Designing a nanobody against a DUF1488 family protein

This site on a DUF1488 family protein from Alcaligenaceae poses a mixed chemical problem. Its helices and loops place leucine, proline and tyrosine beside arginine, lysine and acidic residues, so a binder must cover nonpolar surface while leaving charged groups with water or a partner.

Target sequence: MGVDESVKYQISPARIIFSFHTAENQKVIAQVSLYALERLVGRELRNADMCLEAYVLHKEAIHSVVLDRRGTSDSELITVTLPDVLKIKLTANEASLDAS

Starting nanobody: QVQLVESGGGLVQAGGSLRLSCAASGRTLRIPVMAWFRQAPGKEREFVAAVDEDFDTSYADSVKGRFTISRDNAKNTVFLQMNSLKPEDTAVYYCAAPSLKYPYSPSFPDDYWGQGTQVTVSS

All complexes here are computer models, and every outcome is predicted from them rather than measured. Residues are numbered sequentially along each chain, not by an antibody scheme. Substitutions are all in the binder, and each variant is made from and compared with the best design so far.

How does the S58F variant fare against the target? It is predicted to fare far worse. Binder Ser58, in the CDR2 loop, rests against target Pro83 and hydrogen-bonds to its backbone. With phenylalanine, no reliable complex emerges. The ring probably needs more room than this spot offers.

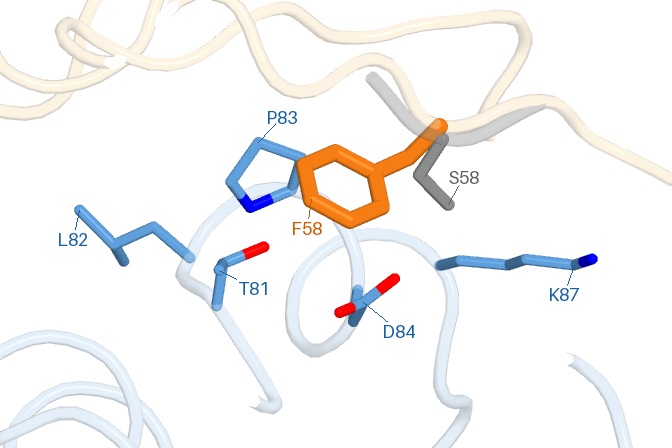
S58F laid onto the earlier pose near target Pro83 and Lys87, with the old side chain gray, the new one orange and target residues blue. Here and below, any dashes link polar atoms that lie close in one sampled model; the discussion ignores those that don't recur across predictions.

Is A50I expected to increase affinity? No, a decrease is expected. Binder Ala50 in CDR2 lies against target Pro83. Isoleucine also reaches Leu86, but the binder shifts. Although its Asp56 and Ser58 gain contacts, its Val33 leaves target Leu82 and Pro83, and its Phe47 leaves Leu86. The added bulk seems to displace useful packing.

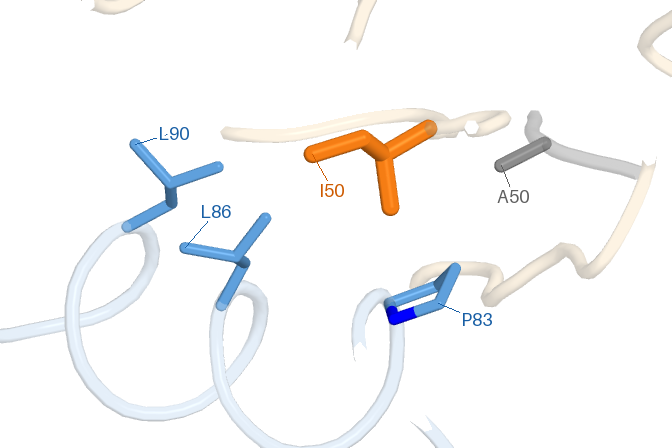
A50I beside target Pro83, Leu86 and Leu90.

Can R30I, V33T, Y102F and F108W together be regarded as beneficial? No, they are predicted to be detrimental. Beforehand, binder Arg30 hydrogen-bonds to target Tyr35, Val33 covers target Leu82, Pro83 and Leu86, Tyr102 meets target Glu38, Arg43 and Glu44, and Phe108 meets target Arg39. The variant cannot be placed with confidence, and no single substitution can be blamed.

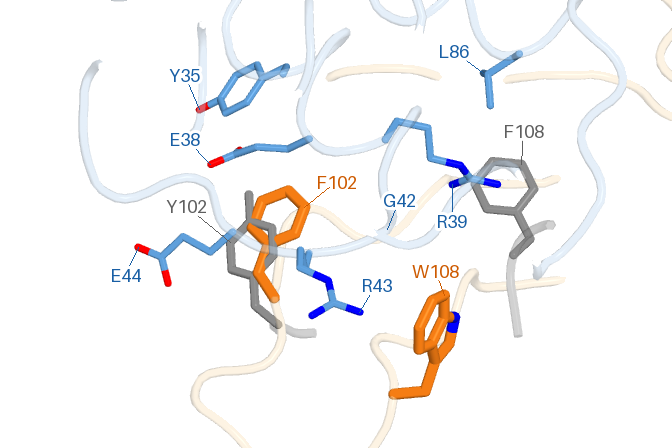
Y102F and F108W with target residues including Glu38, Arg39, Arg43 and Glu44.

How do V33L, S58R, P98S and S105R change affinity? They are predicted to lower it greatly. Binder Val33 and Ser58 both touch target Pro83, while Pro98 and Ser105 in CDR3 only graze target Arg39 and Gly42, respectively. Crowding around Pro83 is plausible, but there is no dependable model of the variant to check.

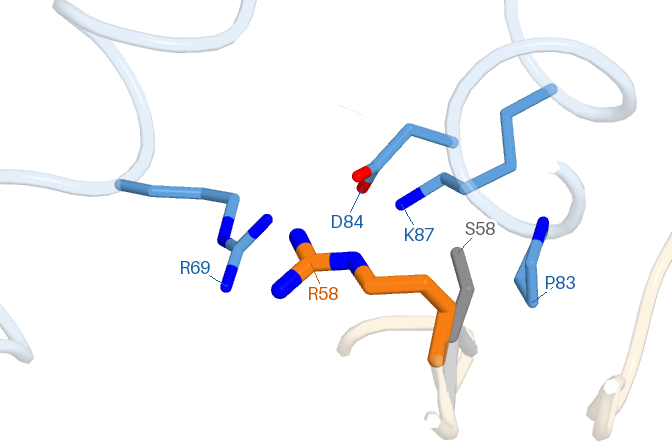
S58R near target Arg69, Pro83, Asp84 and Lys87.

Does A50E damage binding? It does; predicted binding suffers badly. The binder's methyl group against target Pro83 becomes a longer, charged side chain, and no convincing pose remains. Since isoleucine also does worse here, space appears limited, and burying a charge probably adds to the cost.

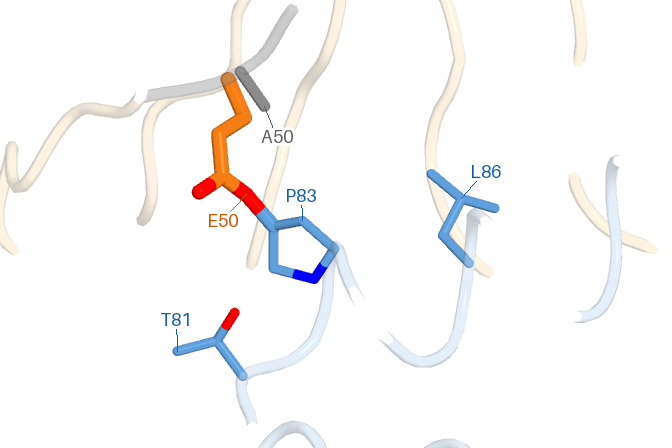
A50E beside target Thr81, Pro83 and Leu86.

Does A35D help or hurt? It hurts severely in the prediction. Binder Ala35, in CDR1, only brushes target Leu86, yet the aspartate variant finds no trustworthy fit. A carboxylate beside leucine may lose water without gaining a partner.

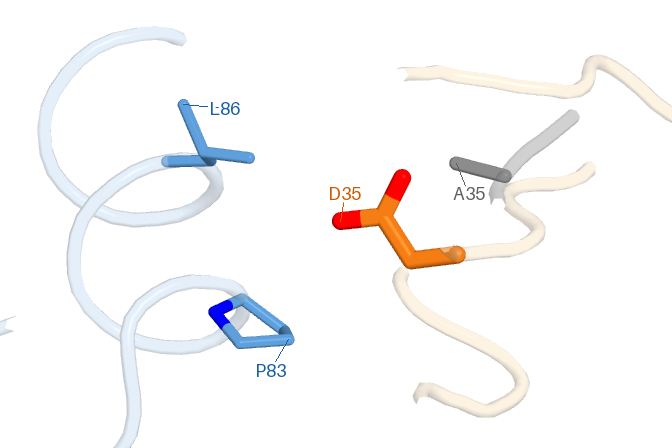
A35D near target Pro83 and Leu86.

How does S107D fare against the best design so far? About equally, by prediction. Binder Ser107 skims target Arg39, but aspartate forms no lasting contact despite their opposite charges. Binder Tyr102 also loses its contact with target Glu38. The starting design is retained.

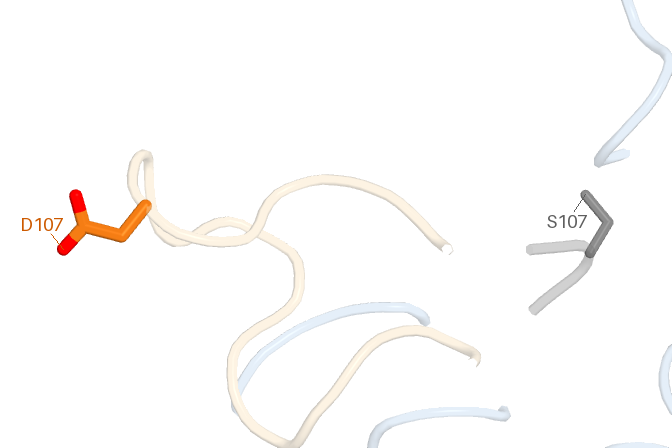
S107D with the old binder laid onto the new pose and no target residue close enough to draw.

Is D56N expected to increase affinity? Yes, an increase is expected, and D56N is carried forward. Binder Asp56 in CDR2 sits against target Thr81, whereas asparagine only lightly touches Thr81 and Pro83. These contacts do not explain the gain, though a neutral amide may be cheaper than a charge to hold at the interface.

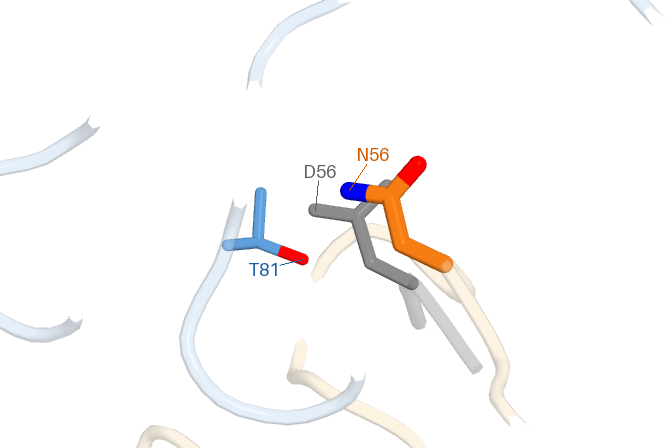
D56N beside target Thr81.

Can P106G be regarded as beneficial? No, it is predicted to be inconsequential, and the best design so far stands. This CDR3 position trades a faint contact with target Ala95 for one with Gly42, suggesting that the proline ring contributes little.

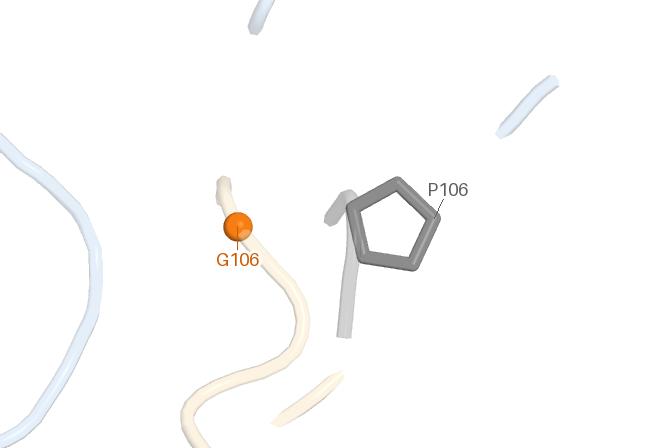
P106G with the old binder laid onto the new pose and no target residue within drawing range.

How do P32I, V33A, S105T and P106G change affinity? They are predicted to raise it, and all four are carried forward with D56N. Binder Ile32 lies against target Tyr35, as proline did. Ala33 keeps target Leu82 but gives up Pro83 and Leu86, while Thr105 and Gly106 lack even the faint contacts of their predecessors. The binder moves, and its Ser58 loses the hydrogen bond to target Pro83. A better overall seating may be responsible, but no one substitution can take the credit.

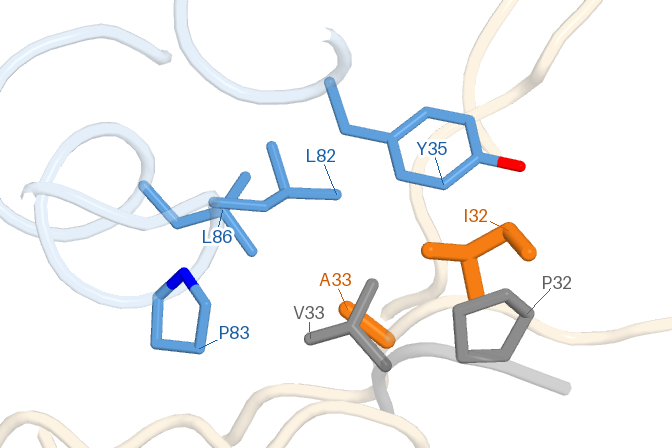
V33A and P32I with target Tyr35, Leu82, Pro83 and Leu86.

Do D52Q, S58D, Y102D and F108L damage binding? They do; modelled binding suffers greatly. In the best design so far, binder Asp52 and Ser58 touch target Pro83, Tyr102 spans target Glu38 and Gly42 to Glu44, and Phe108 now meets target Glu94. The variant has no reliable placement. Swapping an aromatic ring for an acid near glutamates may be one of several costs.

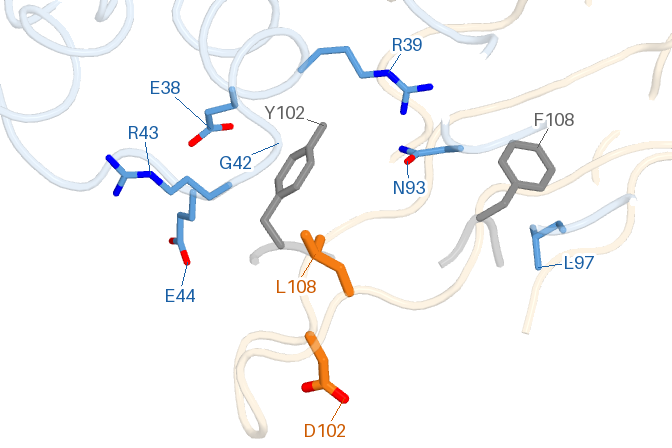
F108L and Y102D laid onto the earlier pose, with target residues including Glu38, Arg39, Arg43 and Glu44.

Does S58A help or hurt? Neither, according to the prediction, so serine stays. Alanine keeps the contact with target Pro83 and adds Lys87, while binder Asp61 comes near the like charge of target Asp68. Given the phenylalanine result, small size seems to matter more than the hydroxyl, whose hydrogen bond is already gone in this pose.

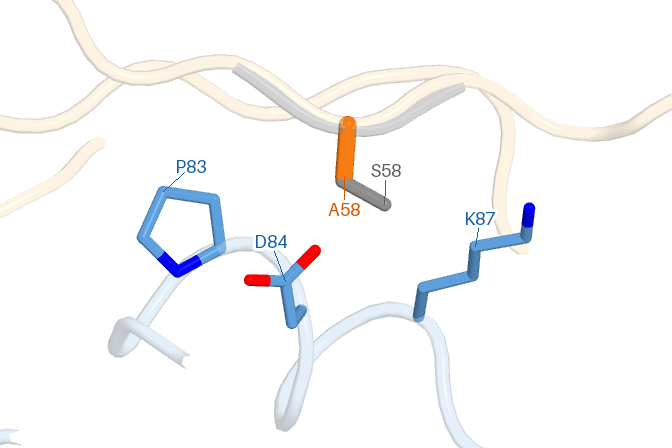
S58A beside target Pro83, Asp84 and Lys87.

How does the D52G variant fare? It is predicted to fare worse. Binder Asp52 presses against target Pro83, which glycine hardly reaches, and binder Asp61 again approaches target Asp68. That approach also occurs with S58A at no net cost, so lost packing or a looser CDR2 is the likelier cause.

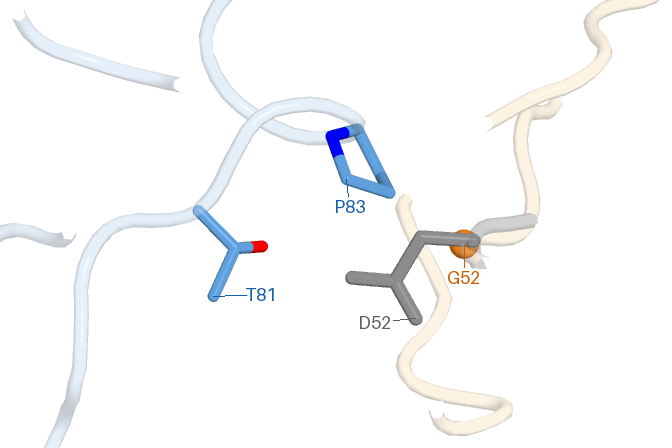
D52G near target Thr81 and Pro83.

Is F108L expected to increase affinity? No; little change is expected, and phenylalanine stays. Binder Phe108 touches target Glu94, whereas leucine holds no regular contact. That contact appears dispensable, so F108L alone is unlikely to explain the earlier loss alongside D52Q, S58D and Y102D.

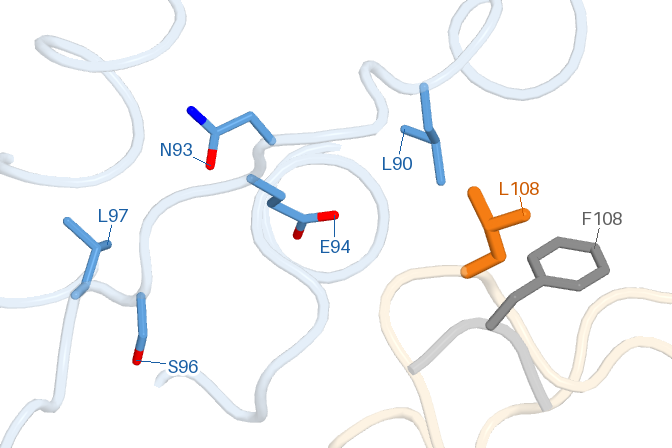
F108L with target residues including Leu90, Glu94 and Leu97.

Can I32L, A33P, L100Y and D111N be regarded as beneficial? No, they are predicted to be highly detrimental. Binder Ile32 and, faintly, Leu100 meet target Tyr35, Ala33 meets target Leu82, and Asp111 forms a salt bridge with target Arg39. No credible complex survives the changes. Proline may distort CDR1, and asparagine cannot keep the charge pair, but these effects are not separated.

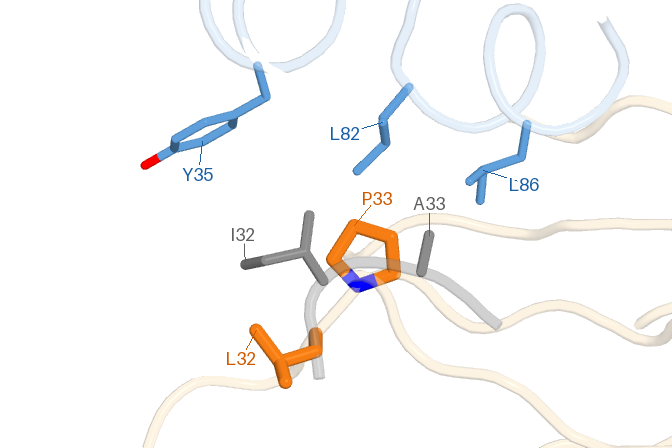
A33P and I32L near target Tyr35, Leu82 and Leu86.

How does P109G change affinity? It probably leaves predicted affinity unchanged, and it is not kept. Neither proline nor glycine at this CDR3 position holds a contact with the target, and the binder shifts without evident cost.

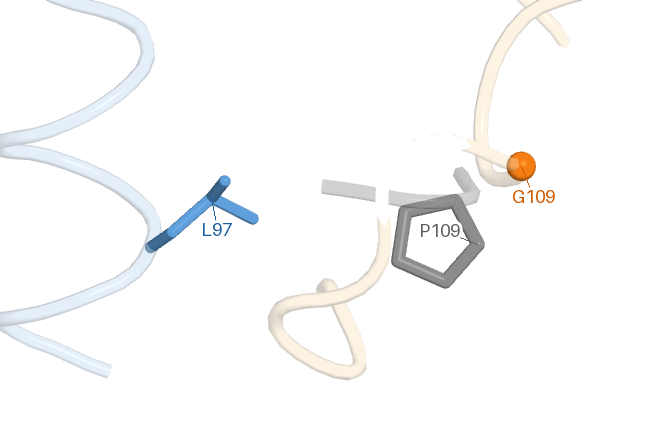
P109G near target Leu97.

Do D52F, E53I, P98V and F108H damage binding? They do; computed binding suffers heavily. Binder Asp52, Pro98 and Phe108 rest on target Pro83, Leu86 and Glu94, respectively, and binder Glu53 grazes target Tyr35. The variant's position is too uncertain to read new contacts. A large ring beside Pro83 may crowd the interface, though D52F is not tested alone.

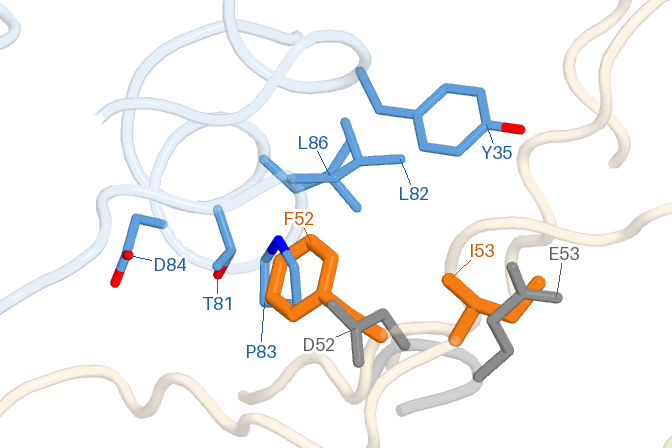
D52F and E53I laid onto the earlier pose, with target residues including Tyr35, Leu82 and Pro83.

Does S107Y help or hurt? It is predicted to hurt. Neither serine nor tyrosine has a persistent target contact here, but the pose moves and binder Tyr104 loses its packing against target Gly42. Because aspartate is tolerated in the starting design, the larger ring may act indirectly by rearranging CDR3.

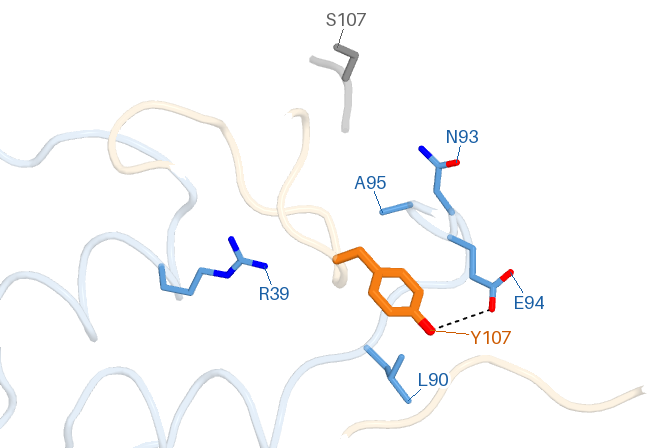
S107Y with the old binder laid onto the new pose, near target residues including Arg39, Leu90 and Glu94.

The best design overall carries P32I, V33A, D56N, S105T and P106G. It is predicted to bind far better than the starting nanobody, with moderate confidence in the modelled interface.

Final sequence: QVQLVESGGGLVQAGGSLRLSCAASGRTLRIIAMAWFRQAPGKEREFVAAVDEDFNTSYADSVKGRFTISRDNAKNTVFLQMNSLKPEDTAVYYCAAPSLKYPYTGSFPDDYWGQGTQVTVSS

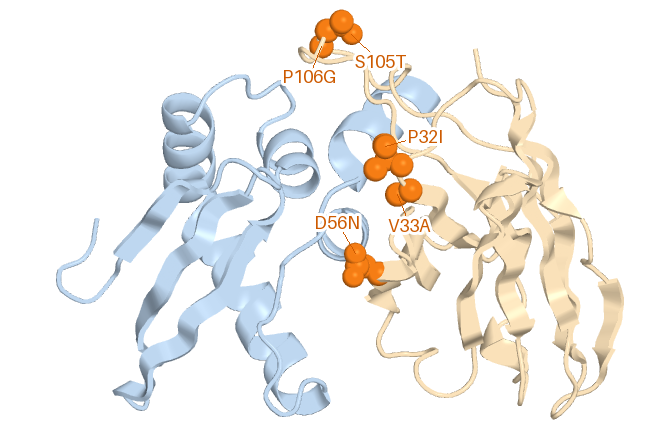
The whole final complex, with the target pale blue, the binder pale orange and side chains that differ from the start as orange spheres.

The predictions favor a close fit around target Leu82, Pro83 and Leu86. On the binder, that means alanine at 35 and 50, serine or alanine at 58, and aspartate rather than glycine at 52. Neutral Asn56 is preferred beside target Thr81. Binder Ile32 on target Tyr35 and Ala33 on target Leu82 are favored as part of a group with Thr105 and Gly106.

The favored model also uses the nanobody framework: Phe37 meets target Leu90, Phe47 meets target Leu86 and Lys87, and the Tyr59 backbone and acidic Asp61 pair with that lysine. In CDR3, Pro98 covers target Leu86, aromatic Tyr102 and Tyr104 lie along the target loop around Gly42, and acidic Asp111 pairs with target Arg39. These are reasonable to preserve, though none is tested alone. Binder positions 106, 108 and 109 appear more forgiving.

Above all, the predictions favor avoiding bulk at binder positions 50 and 58, acids at 35 and 50, and a large ring at 107.